# Mutating a nanobody against a Sphingomonas putative quinol monooxygenase

The starting design is a 113-residue nanobody: DVQLVESGGGLVQPGGSLRLSCAASESLSDDDIIAWYRQGPGEQRELVAVILFDDITYYADSVKGRFTISRDNAKNMVYLLMSNLRPEDTAVYYCNRGISDPWGQGTQVTVSS

Its target is a putative quinol monooxygenase from an unclassified Sphingomonas: MRAKAEPRRAIRMYAKELSWRCAASLVLRTRPRVQVNKGNEAMAKVALLIEMNAKPGKEAEVEAFLAKEASLVAGEPGTLTWHAAKIEGETGVYRVFDTFVDEAARDAHLNGPAGQEFFDKAGELFSESKMSRLQVVAHK

This is the structural model for those sequences.
């Protein structure tokens, strides 16, 4: 997985070939642990499943709300994935599945702007909602 | 499903306190979302406070620092402790699980001198 921070752009600005070998050695000894594939350290450990039924006639408003939630979640460093979807063949039935680096990140998501927006709007938009805490058992 | 019944409302002077209760008919799960809403005269129902698992709580800005939501699962109760009450807190207060229809009858809180 390559970062948006294009490695070559930021990485080797002064990587003079001779110097980068010495710098790499010095960096290995003096800098924090090399950014070796952080997948395991950034692996999702916990998740939320949110099940929501829109009130009749509120479906468009629910989908606008979910789009706003996506934008709020984009600013959350510990929220690793976030997906909102509707159940095929059903009207007004939605699921949100989101994953987090740890429980503290999940709590931060719920305590932050995304959580507040959900609770501010839920009584208007949903006839039912349910939240389940999950532990991640596999991912790819 | 769990039914929730609100109680504890009444008439109180400004600056006073009340504790509202929300009694559940069956055991509440730690994963149950319990919320207090209120509806003032001629107003829309608005969020007051929410309690989730792990002591996660939410408060509307208008009540932060004055209201405290709490849960006692052993008694199947959720409480709203309301302190330093003001006339604008006058409303019918409702508790709700999972923010689901239908809503109960609520309990009236009136703050008046």
């Amino acid at each position: 997985m390559r970062a948006k921070a294009e490695p070559r752009r930021a990485i080797r600005m002064y990587a003079k070939e001779l110097s980068w070998r010495c710098a790499a050695s010095l960096v290995l000894r003096t800098r924090p642990r090399v950014q070796v594939n952080k997948g395991n350290e950034a692996m999702a450990k916990v998740a939320l499943l949110i099940e929501m039924n829109a009130k009749p006639g509120k479906e468009a408003e629910v989908e606008a709300f979910l789009a706003k939630e996506a934008s709020l979640v984009a600013g959350e460093p510990g929220t690793l994935t976030w997906h909102a979807a509707k159940i095929e063949g059903e009207t007004g039935v939605y699921r949100v599945f989101d994953t987090f680096v740890d429980e503290a990140a999940r709590d931060a998501h719920l305590n932050g702007p995304a959580g507040q927006e959900f609770f501010d709007k839920a009584g208007e938009l949903f006839s039912e909602s349910k939240m389940s805490r999950l532990q991640v058992v596999a991912h790819k | 499903d769990v039914q929730l019944v609100e109680s504890g409302g009444g008439l109180v002077q400004p600056g006073g306190s009340l504790r509202l209760s929300c009694a559940a008919s069956e055991s509440l799960s730690d994963d149950d979302i319990i919320a207090w809403y209120r509806q003032g005269p001629g107003e829309q129902r608005e969020l007051v406070a929410v309690i989730l698992f792990d002591d996660i709580t939410y408060y509307a800005d208008s009540v932060k620092g004055r209201f405290t939501i709490s849960r006692d699962n052993a008694k199947n109760m959720v409480y709203l402790l309301m302190s330093n009450l003001r006339p604008e807190d006058t409303a019918v207060y409702y508790c709700n699980r999972g923010i689901s229809d239908p809503w109960g009858q609520g309990t009236q809180v009136t703050v008046s001198s």

All structures here are computer models, and all binding effects are predicted from them, not measured. Numbering runs sequentially along each chain, without an antibody scheme.

The nanobody sits across the target's helices and a neighboring strand. Its I33, L47, V50, L52, Y58 and I99 gather around target F119, while its L52, F53 and I56 meet target L110. Binder D31 and D54 form salt bridges with target R133, and binder G98 and D101 make backbone hydrogen bonds with target S129 and S127, respectively. Each step mutates the incumbent, the best binder so far.

1. L52Y replaces a CDR2 leucine resting on target L110 and F119. The mutation is predicted to be strongly affinity-reducing. No reliable pose emerges; tyrosine may be too bulky for this hydrophobic spot.

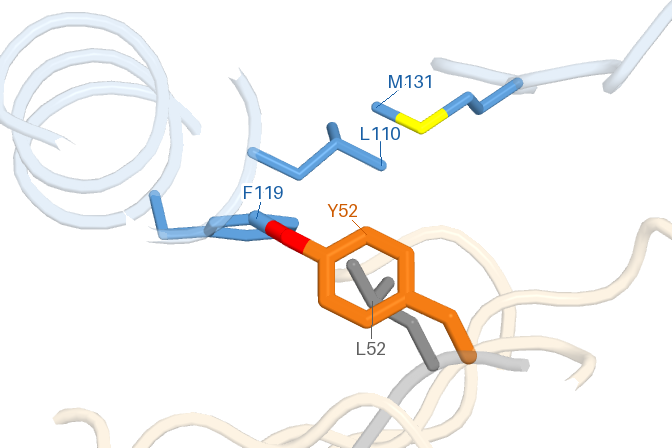
L52Y is shown with the old side chain gray, the new one orange, and target L110, F119 and M131 blue. Here and below, any dashes link polar atoms that lie close in one sampled model; the text counts only contacts that most of the models share.

2. D54N+I56V changes a CDR2 aspartate that pairs with target R133 near the like-charged D107, and an isoleucine touching target D107 and L110. Predicted affinity sinks below the incumbent's. N54 has no steady partner, V56 keeps only target L110, and binder L52 leaves target F119. Lost charge pairing and thinner packing could both contribute.

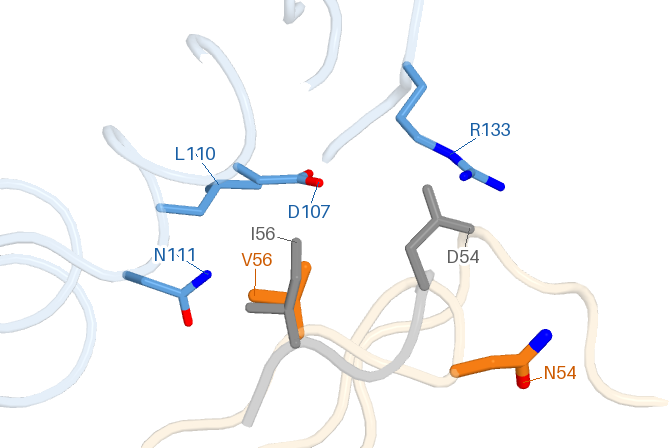
D54N+I56V is shown with target D107, L110, N111 and R133.

3. D31L+I99L alters the CDR1 partner of target R133 and a CDR3 residue lying against target F119 and A122. The pair is predicted to underperform the incumbent. In a shifted pose, L99 adds target F118 and a backbone hydrogen bond to G123, but L31 only grazes target M131. The missing salt bridge may outweigh the gains.

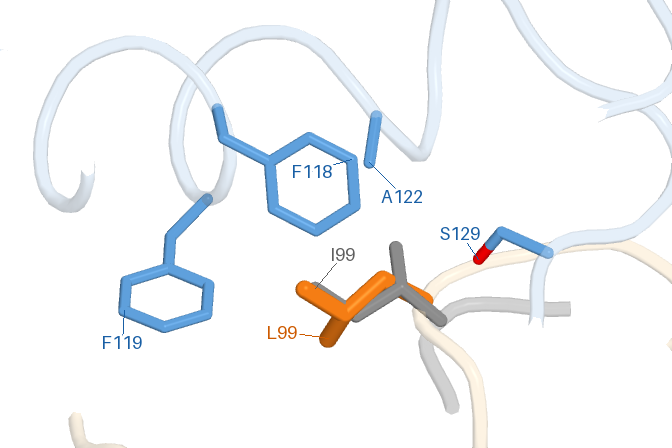
I99L is shown with target F118, F119, A122 and S129.

4. S100Y enlarges a CDR3 serine that brushes target S127, E128 and S129. The prediction classes it as strongly affinity-reducing. Its pose is uncertain, but a ring may not fit beside the target strand.

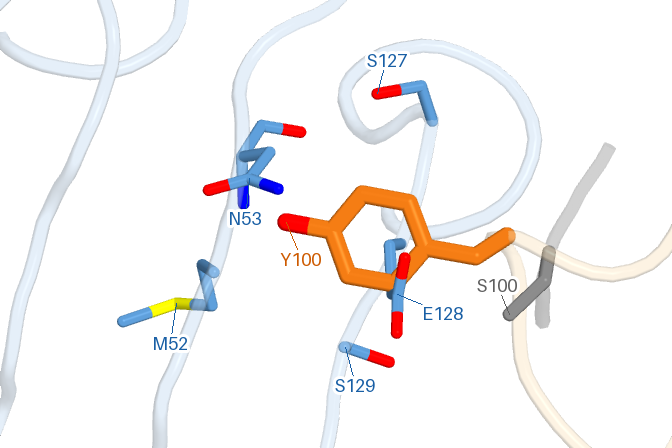
S100Y appears with target S127, E128 and S129.

5. D31E+V50W lengthens the acid paired with target R133 and enlarges a CDR2 valine on target F119. Modelled affinity falls far below the incumbent's. No dependable pose shows why; crowding by tryptophan and altered salt-bridge geometry are both plausible.

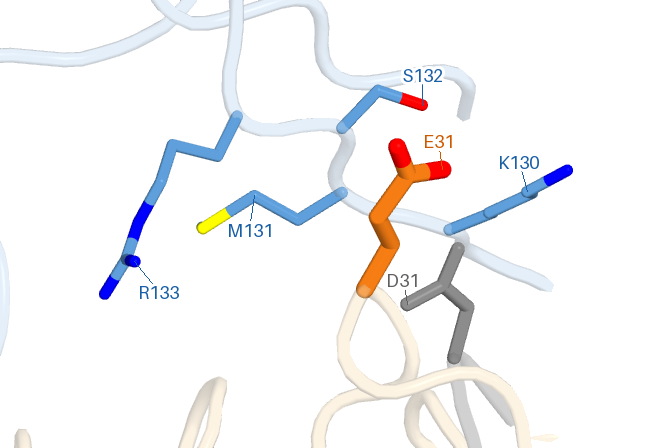
D31E appears with target K130, M131, S132 and R133.

6. I33M replaces a CDR1 isoleucine touching target F119 and M131. It is predicted to outperform the incumbent and is carried forward. The pose shifts, with M33 against target M131 and binder D54 now against target D107. Unbranched, flexible methionine may let the surfaces settle together more comfortably.

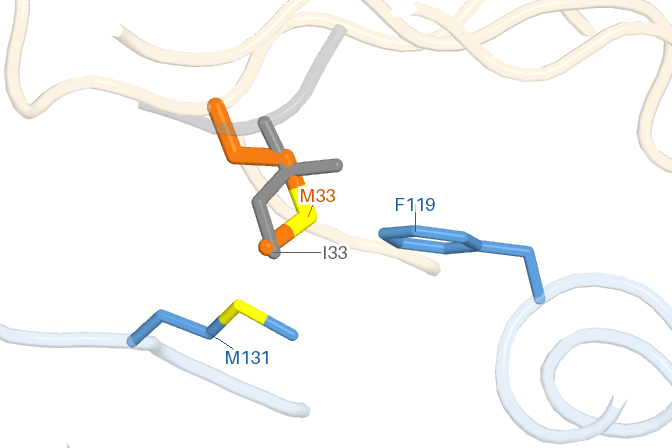
I33M is shown with target F119 and M131.

7. I56V+Y58L changes an isoleucine now touching target D107, L110 and N111, and a CDR2 tyrosine that lies on target F119 and hydrogen-bonds to D120. The computed effect is affinity-reducing. The binder shifts: V56 only skims target D107 and N111, while L58 meets target Q116 and F119 without the hydrogen bond. Either loss could matter.

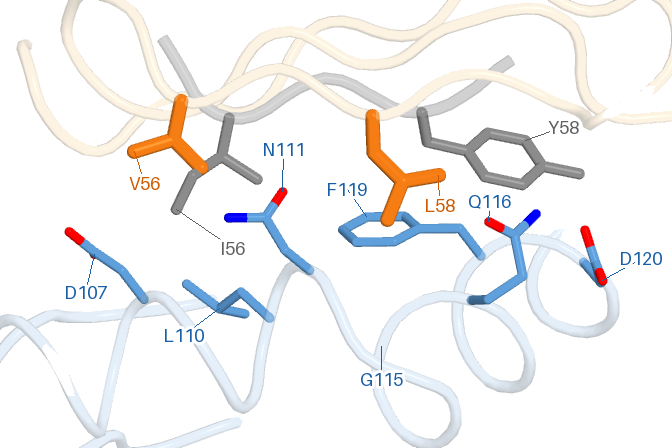
I56V+Y58L is shown with target D107, L110, N111, Q116, F119 and D120.

8. I56L+Y58N alters the same two residues, which cover target L110 and F119 respectively. Expected affinity drops below the incumbent's. L56 keeps target D107 and L110 but loses N111; N58 touches target F119 and hydrogen-bonds to Q116. That bond may not compensate for losing the ring and its link to target D120.

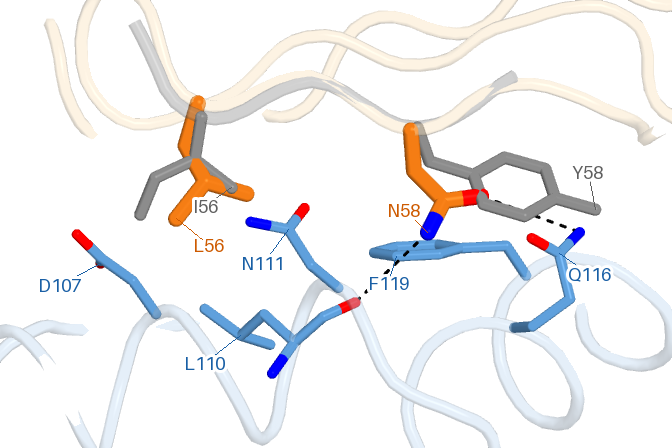
I56L+Y58N appears with target D107, L110, N111, Q116 and F119.

9. F53L+I99R replaces a CDR2 ring on target L110 and R133, and the isoleucine on target F119 and A122. The pair trails the incumbent by a wide predicted margin. The pose moves, L53 retains only target R133, and R99 lies against target E128 and K130. Reduced hydrophobic contact and repulsion from that lysine are likely costs.

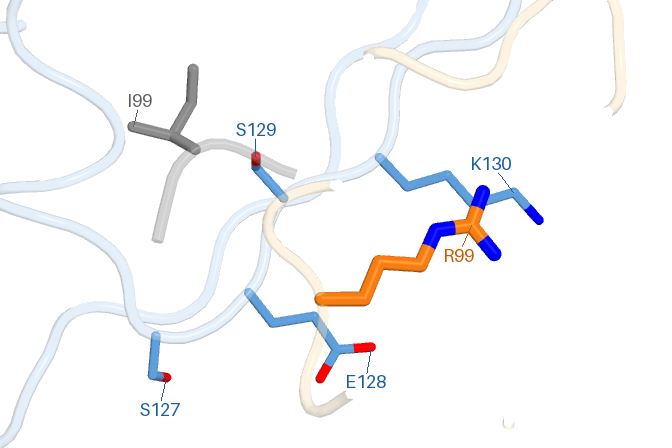
I99R appears with target S127, E128, S129 and K130.

10. Y58L alone replaces the tyrosine contacting target F119 and D120. It is classed as strongly affinity-reducing in the prediction. L58 keeps target F119 but loses D120, suggesting that tyrosine's reach and hydroxyl matter. The contacts do not explain why the double mutation in step 7 fares less badly.

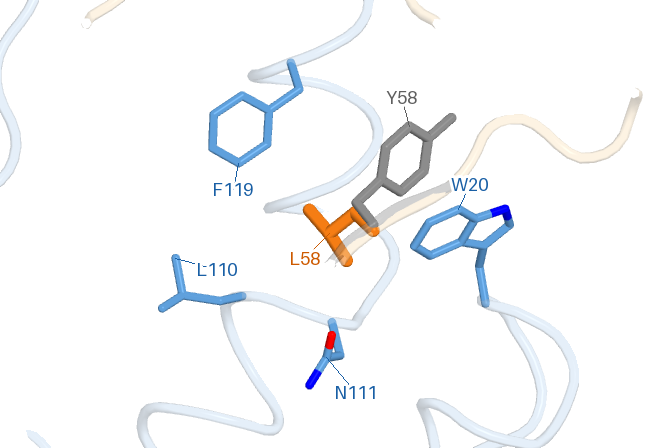
Y58L is shown with target W20, L110, N111 and F119.

11. D31F+Y58N changes the residues bonded to target R133 and D120. Predicted affinity sinks far below the incumbent's. The variant cannot be placed with confidence, perhaps because two polar anchors disappear together.

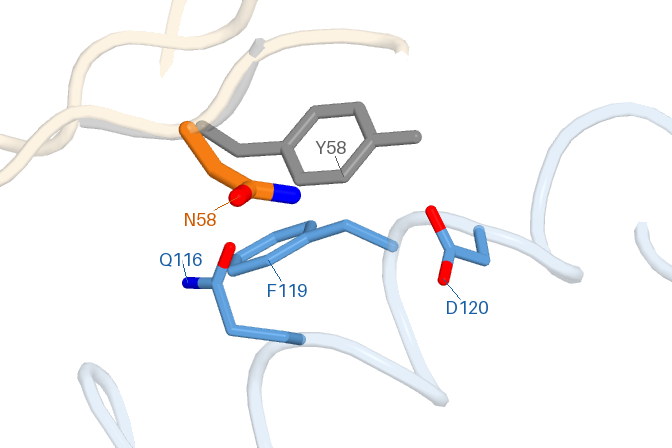
Y58N is shown with target Q116, F119 and D120.

12. T57A trims a CDR2 threonine in glancing contact with target N111 and Q116. It is predicted to underperform the incumbent badly. No reliable pose results, and such light contacts do not explain the loss; threonine may support the loop's shape.

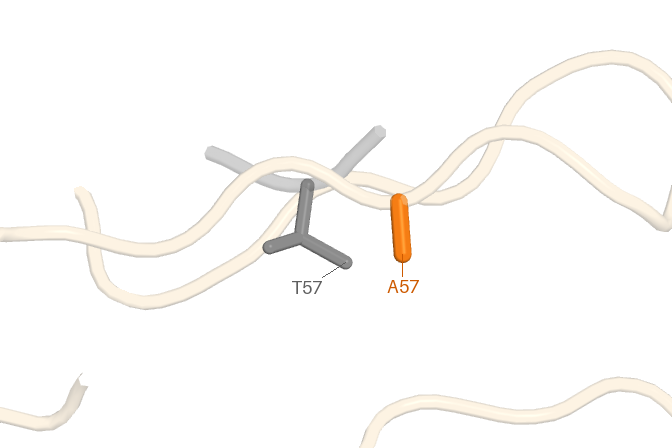
T57A is shown with no target residue close enough to draw.

13. I56T+S100R changes the isoleucine on target D107, L110 and N111, and the serine skimming target S127 and E128. The modelled effect is strongly affinity-reducing. In a shifted pose, T56 only grazes target N111, while R100 pairs with target E51 near the positive R95 and K130. Binder D31 loses its salt bridge and Y58 its hydrogen bond, which the new pairing seems unable to offset.

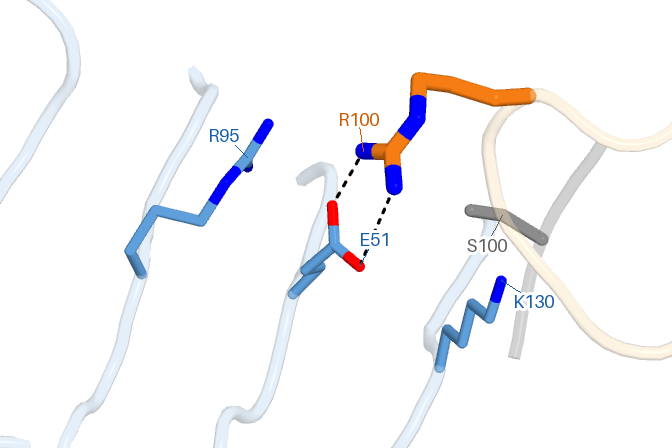
S100R appears with target E51, R95 and K130.

14. F53L+S100R replaces the ring on target L110 and R133 along with the same lightly engaged serine. Computed affinity ends far below the incumbent's. The pose is unresolved; lost packing or added bulk and charge could be responsible.

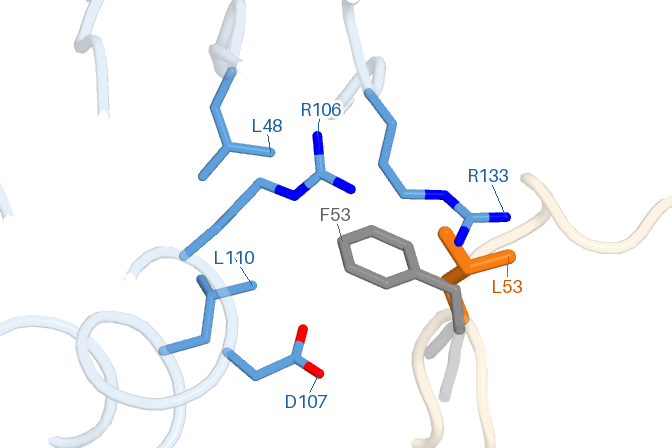
F53L appears with target L48, D107, L110 and R133.

15. D31Y exchanges the aspartate paired with target R133 for an aromatic residue. Its predicted standing is far behind the incumbent. No trustworthy pose emerges, but this single mutation suggests that a small acid suits the arginine better than a large neutral ring.

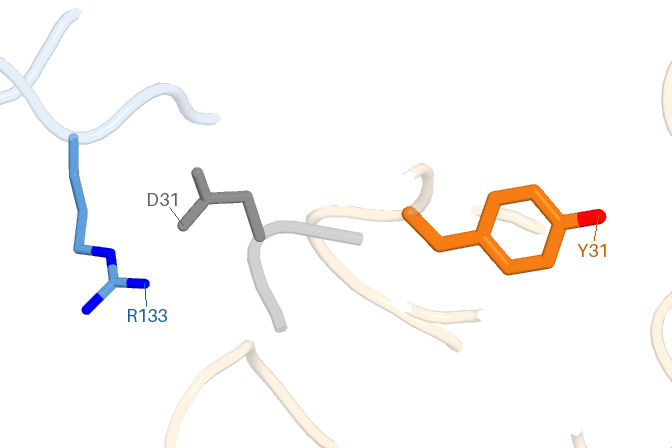
D31Y is shown with target R133.

16. Y58K+I99H changes the tyrosine on target F119 and D120, and the isoleucine on target F119 and A122. The pair is predicted to be strongly affinity-reducing. K58 hydrogen-bonds to the backbone of target L110 and N111, and H99 touches target A122. Both leave target F119 and the D120 bond is gone, which probably accounts for the decline.

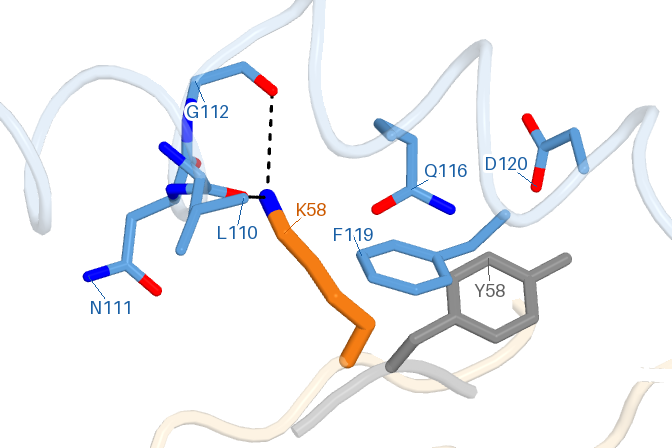
Y58K is shown with target L110, N111, Q116, F119 and D120.

17. D54N+I99H changes the aspartate now lying against target D107, and the isoleucine on target F119 and A122. Predicted affinity rises above the incumbent's, and both mutations are carried forward. N54 hydrogen-bonds to target D107, and H99 meets target A122 and G123. Binder D31 gains a hydrogen bond to the backbone of target R133, and binder M33 reaches target F118. Relief of charge repulsion plausibly helps, and unlike in step 2, D54 has no salt bridge to give up. Neither mutation is tested alone, however.

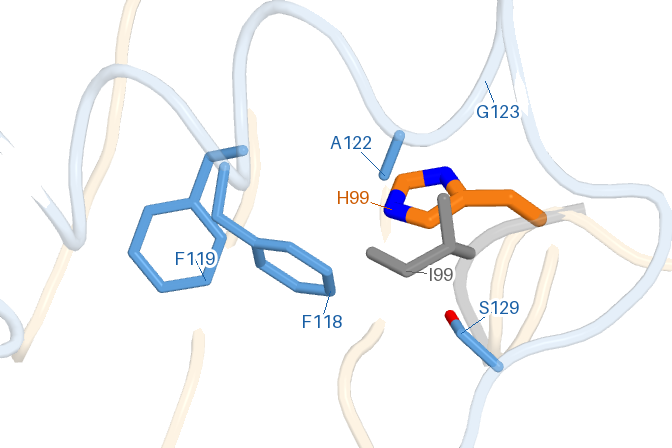
I99H appears with target F118, F119, A122, G123 and S129.

18. F53W+H99F replaces the ring on target L110 and R133, and the histidine on target A122 and G123. The pair is expected to underperform the incumbent by far. W53 adds target L48, M131 and a hydrogen bond to D107, while F99 moves to target S129. Binder M33 loses target F118 and F119, and binder D31 loses its bond to the target backbone. Local gains appear to come at the expense of the wider fit.

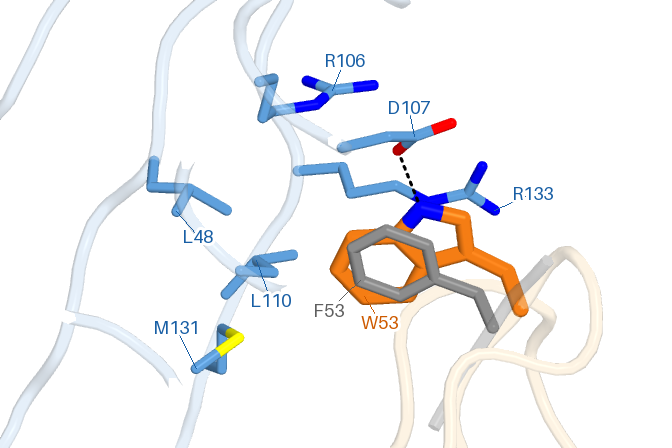
F53W appears with target L48, D107, L110, M131 and R133.

The best design overall carries I33M+D54N+I99H: DVQLVESGGGLVQPGGSLRLSCAASESLSDDDMIAWYRQGPGEQRELVAVILFNDITYYADSVKGRFTISRDNAKNMVYLLMSNLRPEDTAVYYCNRGHSDPWGQGTQVTVSS

Its predicted binding is far better than the starting design's, and its interface is modelled with moderate confidence.

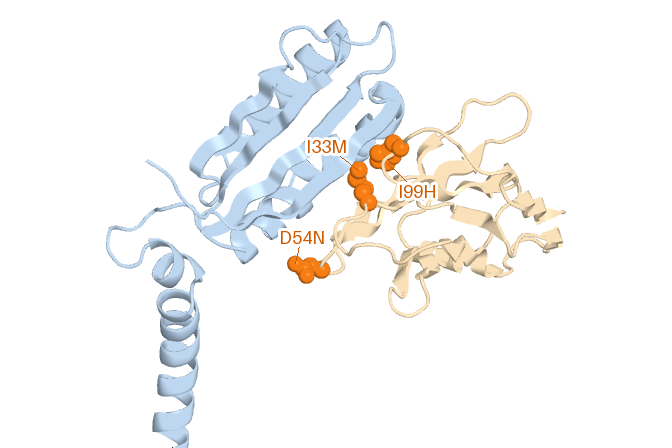
The final complex shows the target in pale blue, the binder in pale orange, and the mutated side chains as orange spheres.

Against this target, the predictions favor hydrophobic cover over its helical residues L110, F118 and F119. The binder supplies this with a flexible methionine at 33, aliphatic residues at 50, 52 and 56, and phenylalanine at 53, although the evidence at 50, 53 and 56 comes only from paired mutations. Tyrosine at binder position 58 both covers target F119 and hydrogen-bonds to D120.

Around that core, the predictions favor matched polar partners: binder D31 for target R133, and neutral binder N54 for target D107, in combination with binder H99 by target A122 and G123. They also favor keeping binder T57 and a small S100 beside the target strand, where binder G98 hydrogen-bonds to target S129. They disfavor extra bulk at binder positions 52 and 100, removal of the acid at 31 or the tyrosine at 58, and new contacts that displace these anchors.